Client: The target is the Cdc25 phosphatase Ibp1 from Dimargaritaceae.

Target sequence: MTSSAYITEYIDHDELARLVRDPSNVPGKDYLVIDVRTDDYAGGHIPHGLNVPAHQFRDFVPYILTNYATVPLFVVHCALSQVRGPKSARILREILADRAPTGPDAVKPQVKVLRGGITQWVQEYRNDAQLIAEFDHELWDGERDY

Starting minibinder: QPSKKMILKFLLMQLEQTLNYAKKKGIKLTPEEKQKLKNIVMEFYKAQVENGSNVTLGIRKELWAVVKEAEDDQ

Here is the predicted structure of the unmutated complex.
């Protein structure tokens, strides 16, 4: 199967931060952040995104694609973007490839993984209310590993 | 638009995540606070089903506000 060799495409935190800060970029229309954390979701997240736990992600891809059919960029992440994020991104890409028009001019949504996940995002932006919603420093400064 | 079943499944998953947060923080919810959460889920369900509004990006904020208020009352 040719899809088993998919290259994971990444977006760095500074590029995503520029997207989120720019009010002309409408979340859910121009881009959509999908956070696949599960029991580790608490403590802060990127504003205006979805949380879809990674082990339920495939089940909810139809919901995502129906509600966000014209979104040109999906950014997927977990805590560190090393396992759950890349896996979920590959699932989304696989389903998009199965549904995409095959013509040479077909426009396909991009699927990128946020490098460093929410952990790096918090390290960079923990004091920025534009970039972190519902921040809880106790969860980050206490028991959570870096 | 997603099916009614899928919309409800998504909103109930958001509720489950909110309840897991409360449990992790040791926040005990009263029956009234639990009913507030259920009412929010149904309001979002109706908004998406009846009006075609994609309001799902706002549900997490509304659910967590109930838990935050419950925490402040303890």
């Amino acid at each position: 199967m040719t899809s088993s060799a998919y290259i994971t495409e990444y977006i760095d935190h500074d590029e995503l931060a520029r997207l989120v800060r720019d009010p002309s970029n409408v979340p859910g229309k121009d881009y959509l952040v999908i956070d696949v954390r599960t029991d580790d979701y608490a403590g802060g997240h990127i504003p205006h995104g979805l949380n879809v736990p990674a082990h339920q992600f495939r089940d909810f891809v139809p919901y995502i694609l129906t509600n966000y059919a014209t979104v040109p960029l999906f950014v997927v992440h977990c805590a560190l973007s090393q396992v759950r994020g890349p896996k979920s991104a590959r699932i989304l890409r696989e389903i998009l490839a199965d549904r995409a028009p095959t013509g040479p001019d077909a426009v396909k949504p991009q699927v990128k993984v946020l490098r460093g996940g929410i952990t790096q995002w918090v390290q960079e932006y923990r004091n920025d209310a534009q970039l972190i919603a519902e921040f809880d420093h106790e969860l980050w400064d206490g028991e959570r590993d870096y | 638009q997603p099916s009614k079943k899928m919309i409800l499944k998504f909103l109930l998953m958001q509720l489950e995540q909110t309840l897991n947060y409360a449990k992790k923080k040791g926040i005990k919810l009263t029956p009234e606070e639990k009913q507030k959460l259920k009412n929010i889920v149904m309001e979002f369900y109706k908004a998406q089903v009846e009006n075609g509004s994609n309001v799902t990006l706002g549900i997490r904020k509304e659910l967590w506000a109930v838990v935050k208020e419950a925490e402040d009352d303890q």

Consultant: Every structure and every effect on binding described here comes from computation, not from measurement.

Client: The first round makes the binder mutations M13L, Y21R and Q48H. What happens?

Consultant: They bring a large predicted loss, so the starting design stays. Originally, M13 on binder helix 1 rests against target V52, P53 and F60, binder Y21 meets target A42, and Q48 on helix 2 hydrogen-bonds to target N67. The variant cannot be placed reliably on the target, so its contacts cannot tell us which mutation is responsible.

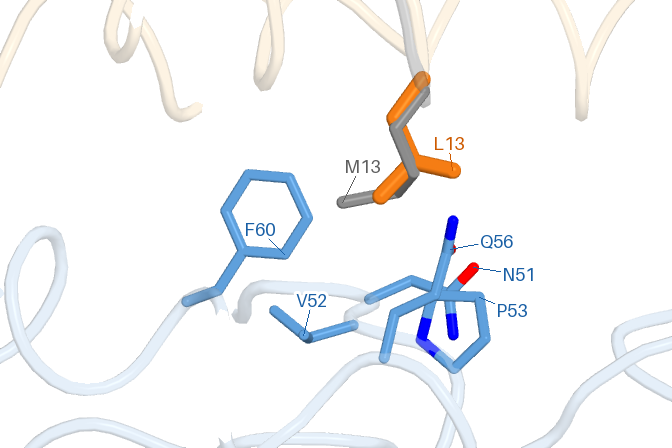
Binder mutation M13L, with the old side chain gray, the new one orange, and target N51, V52, P53, Q56 and F60 blue. Each close-up shows one of several predicted models, with close polar atoms joined by dashes; some don't hold up in repeat predictions, and the text doesn't count them.

Client: What about Q48E, T56G and W64H?

Consultant: This variant is predicted to bind more tightly and becomes the best design so far. Binder E48 keeps the hydrogen bond to target N67 and adds bonding and packing with Y63. On binder helix 3, position 56 only grazes the target before and after, while H64 retains tryptophan's contact with target E134 but gives up Y41 and A42. A carboxylate suits a tyrosine hydroxyl, though this round alone cannot divide the credit.

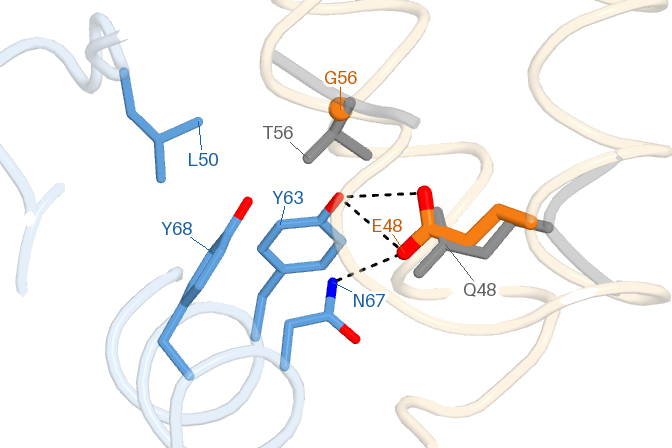
Binder mutations Q48E and T56G, with target L50, Y63, N67 and Y68.

Client: How does M6L do on that background?

Consultant: It gives a predicted gain and is carried forward. On binder helix 1, methionine lies against target F60 and Y63; leucine keeps those partners and also reaches P62. Its branched, less flexible side chain probably fits this hydrophobic patch more snugly.

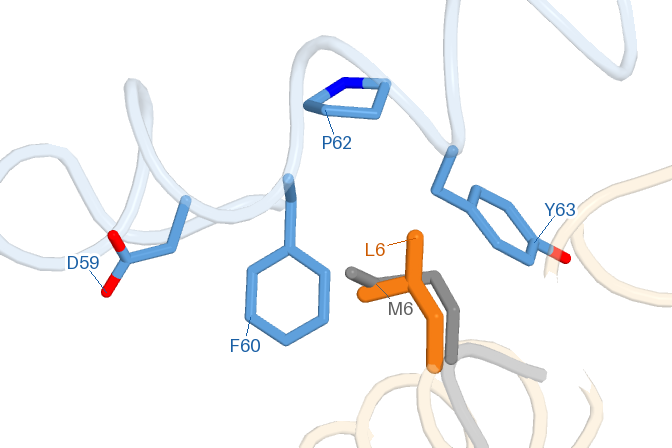
Binder mutation M6L beside target D59, F60, P62 and Y63.

Client: And E48Q, which restores the original glutamine?

Consultant: That is predicted to be harmful, so E48 stays. Binder Q48 still hydrogen-bonds to target Y63 and N67 but no longer packs against Y63. New links elsewhere, from binder K24 to target E143 and binder N54 to target N67 and Y68, do not compensate. This isolates a benefit of glutamate, perhaps because its charged group accepts stronger hydrogen bonds.

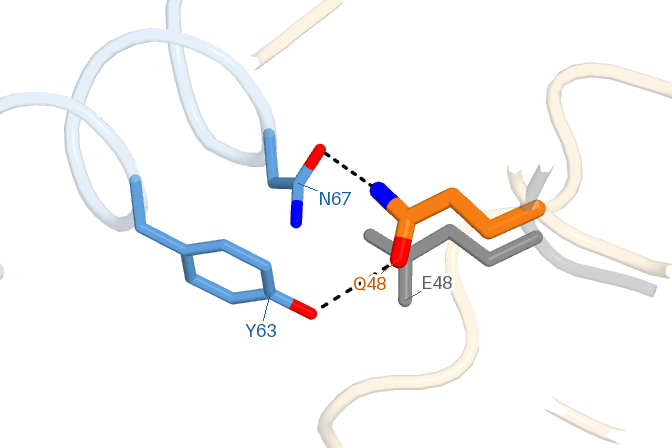
Binder mutation E48Q, with target Y63 and N67.

Client: What comes of Q1I, L6R and M13I together?

Consultant: The result is a predicted loss, and none is kept. Binder R6 hydrogen-bonds to the backbone of target D59 and still meets F60 and Y63, but loses P62. Binder I13 keeps target P53 and F60 while dropping V52, and the binder's first residue only skims target T66 either way. Poorer hydrophobic packing is a plausible cause, without one clear culprit.

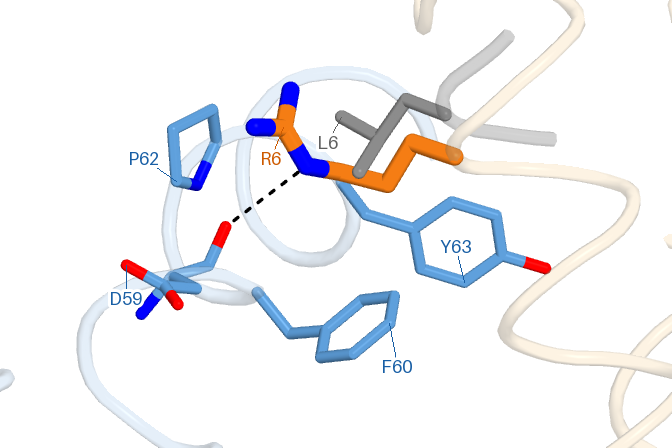
Binder mutation L6R among target D59, F60, P62 and Y63.

Client: How does P2F fare?

Consultant: It is predicted to be harmless, but offers no gain and is not adopted. In the binder's opening loop, proline sits against target Y63, T66 and N67, whereas phenylalanine finds no lasting partner. Other contacts may offset that: binder I7 reaches target Y63, binder K24 pairs with target E143, and binder R60 hydrogen-bonds to target Y41.

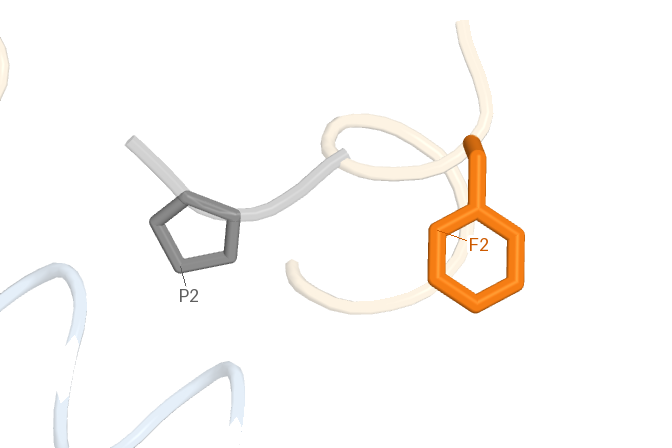
Binder mutation P2F, with the old binder laid onto the new pose and no target residue near enough to draw.

Client: What does L57K do?

Consultant: The variant is predicted to bind far more weakly, so leucine remains. From binder helix 3, L57 nestles against target G49, L50 and Y68, while lysine makes no stable contact. Binder L6 also loses target P62, binder E48 loses its bond to target N67, and binder N54 leaves target Y68, although binder N20 gains a bond to the target D39 backbone. This largely nonpolar patch probably cannot repay the cost of stripping water from a charge.

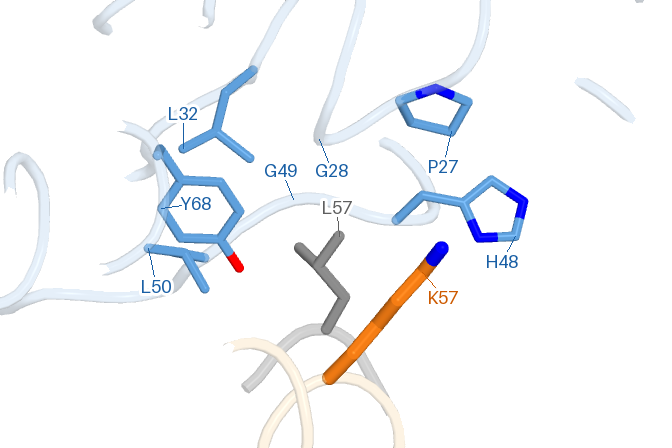
Binder mutation L57K, with target residues including L32, G49, L50 and Y68.

Client: And D72A?

Consultant: Predicted binding is essentially unchanged, and the best design so far keeps D72. Neither side chain at this position, late in binder helix 3, holds on to the target, which likely explains the indifference. Binder N54 gains contacts with target N67 and Y68, to no evident benefit.

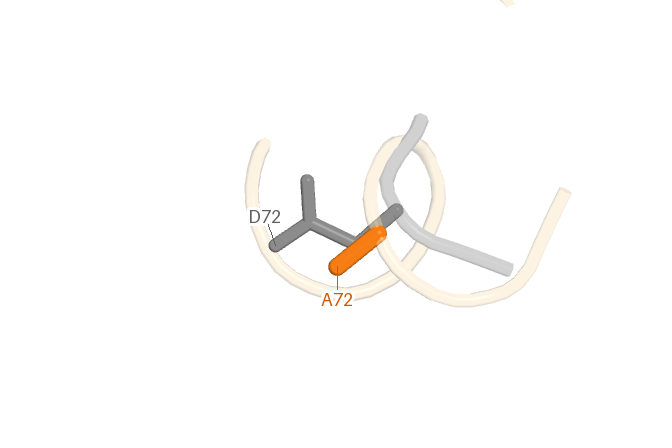
Binder mutation D72A, with no target residue close enough to show.

Client: What is the effect of E48M?

Consultant: It causes a large predicted loss and is dropped. Methionine still leans on target Y63 but lacks glutamate's hydrogen bonds to Y63 and N67. Binder L6 also comes away from target P62 and Y63. Since glutamine keeps those bonds and costs less, I infer that this position needs polar bonding as well as packing.

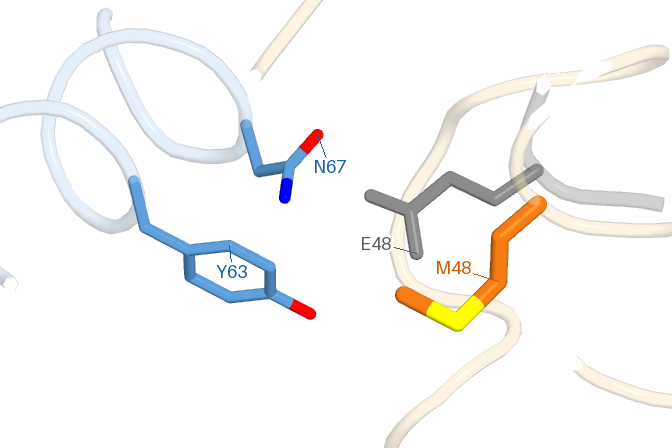
Binder mutation E48M next to target Y63 and N67.

Client: How about a round with L6Q, K24Y and H64Q?

Consultant: The combination is predicted to be harmful and is set aside. Binder Q6 merely brushes target P62 and Y63, where leucine packs. On binder helix 1, Y24 keeps target L139 but trades lysine's bond to the D39 backbone for contact with A42. Binder Q64 hydrogen-bonds to target E134 instead of packing against it. Binder Q17 and Y21 also lose their bonds to target T38 and D136, respectively. A polar residue at binder position 6 may be costly, but the effects are entangled.

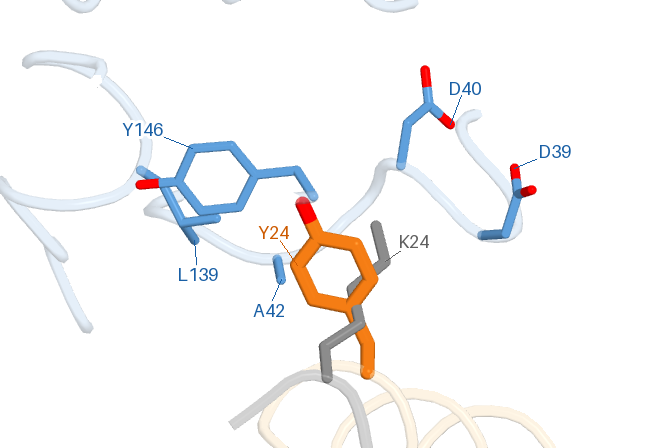
Binder mutation K24Y, with target D39, D40, A42, L139 and Y146.

Client: What happens with Q1S, F10Q and Q17F?

Consultant: Much weaker binding is predicted, and the best design so far stands. The variant has no trustworthy docked position, so only the old contacts are known. Binder Q1 hardly meets the target, but on helix 1, F10 lies against target F60 and Y63, and binder Q17 hydrogen-bonds to target N51 and the T38 backbone. Removing either the aromatic packing or those bonds could plausibly unseat the helix.

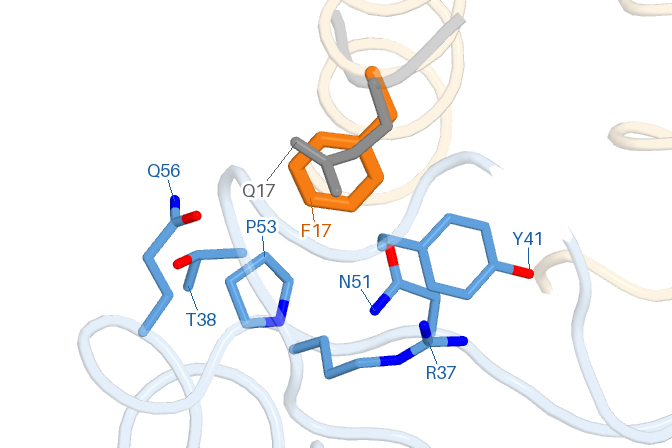
Binder mutation Q17F, with the variant laid onto the earlier design's pose near target T38, Y41, N51 and P53.

Client: And R60S?

Consultant: This mutation is predicted to be helpful and joins the best design so far. On binder helix 3, arginine rests against target Y41; serine instead hydrogen-bonds to target E134. A short hydroxyl side chain can donate to a carboxylate with little loss of freedom, which may be worth more than holding a long, flexible arginine in place.

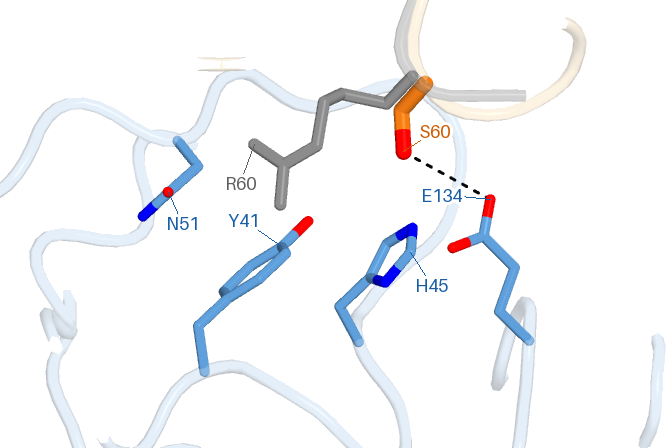
Binder mutation R60S, with target Y41, H45, N51 and E134.

Client: What do Q17Y, G56F and S60H give?

Consultant: They give a large predicted loss, so none goes forward. Binder Y17 lies against target T38, D39 and P53, without glutamine's hydrogen bonds. Binder F56 presses on target L50, F60 and Y63, where glycine makes scant contact, and binder H60 exchanges the bond to target E134 for packing with Y41. The whole binder shifts, pulling its P2 off target T66 and N67 and its L6 off target P62. The added bulk may prevent the original fit.

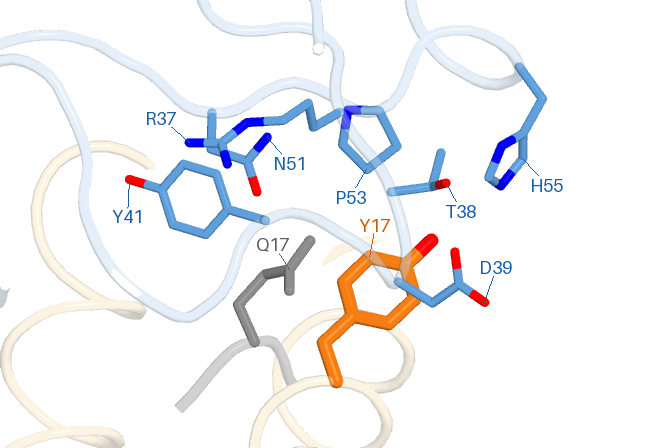
Binder mutation Q17Y, with target residues including T38, D39, N51 and P53.

Client: How do Q1T, E48Y and H64Y turn out?

Consultant: They are predicted to be very harmful and are discarded. Binder Y48 touches target Y63 but forfeits the hydrogen bonds to Y63 and N67. Binder T1 still skims target T66, and binder Y64 still meets target E134. The binder's P2 and L6 lose some packing, while its K68 gains a salt bridge to target E134. The resemblance to E48M points toward position 48, though this round does not isolate it.

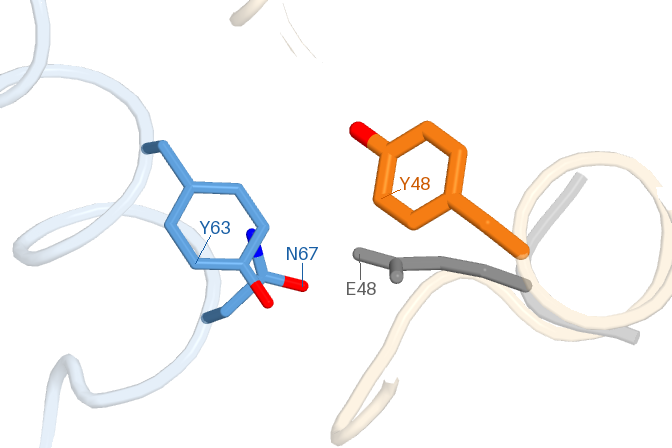
Binder mutation E48Y beside target Y63 and N67.

Client: What about N54G?

Consultant: It is predicted to be neutral, and asparagine is retained. In the loop between binder helices 2 and 3, N54 rests on target Y68, while glycine only grazes N67 and Y68. That side-chain contact apparently contributes little.

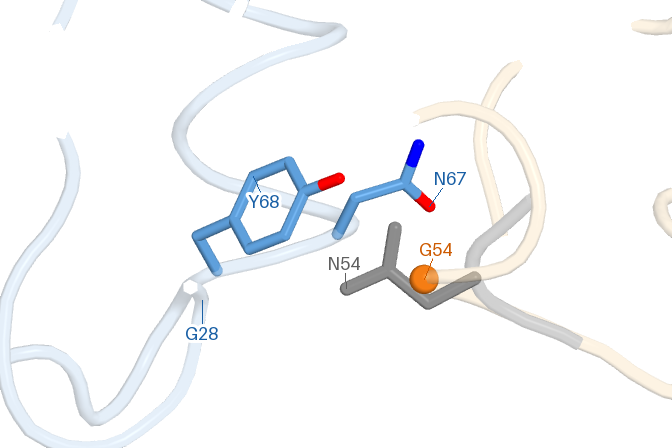
Binder mutation N54G, with target G28, N67 and Y68.

Client: And N20R?

Consultant: There is no clear predicted gain or loss, so N20 stays. On binder helix 1, asparagine has no consistent target partner, whereas arginine forms a salt bridge with target D39. The contacts do not explain why this brings no benefit; competition from water is one possibility.

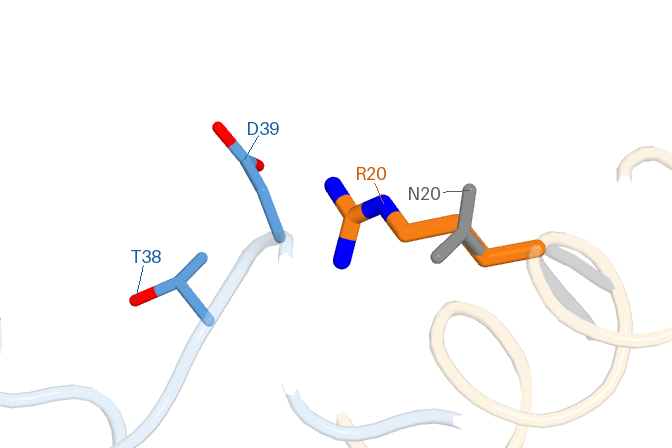
Binder mutation N20R near target T38 and D39.

Client: Which design is best overall?

Consultant: The one carrying M6L, Q48E, T56G, R60S and W64H. It has a confidently modelled interface and is predicted to bind far more tightly than the start.

Final sequence: QPSKKLILKFLLMQLEQTLNYAKKKGIKLTPEEKQKLKNIVMEFYKAEVENGSNVGLGISKELHAVVKEAEDDQ

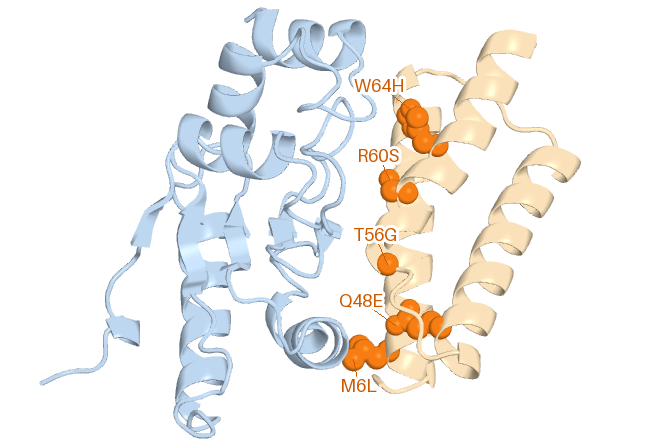
The whole final complex, with the target pale blue, the binder pale orange, and side chains that differ from the start as orange spheres.

Client: What does this target want from a binder?

Consultant: The predictions favor a hydrophobic center bordered by specific hydrogen bonds. Binder L6, F10 and M13 cover the target surface around P53, F60, P62 and Y63, with leucine preferred to methionine at position 6. Binder L57 supplies a nonpolar side chain for target L32, G49, L50 and Y68.

At the border, they favor glutamate at binder position 48 for target Y63 and N67, and a small donor, serine, at position 60 for target E134. Binder Q14 and Q17 bond to the target around N51 and T38, while binder Y21, K24 and K25 meet its acidic stretch from D136 to E143. None of that latter group is changed alone, nor are binder F10, M13, G56 and H64, so their individual worth is less certain.

The predictions argue against lysine at binder position 57 and against giving up the hydrogen bonds at 48. More tentatively, from combined mutations, they disfavor polar residues at 6 and 10 and bulky rings at 17 and 56. They tolerate the changes tried at 2, 20, 54 and 72, and show that an added contact does not by itself bring a predicted gain.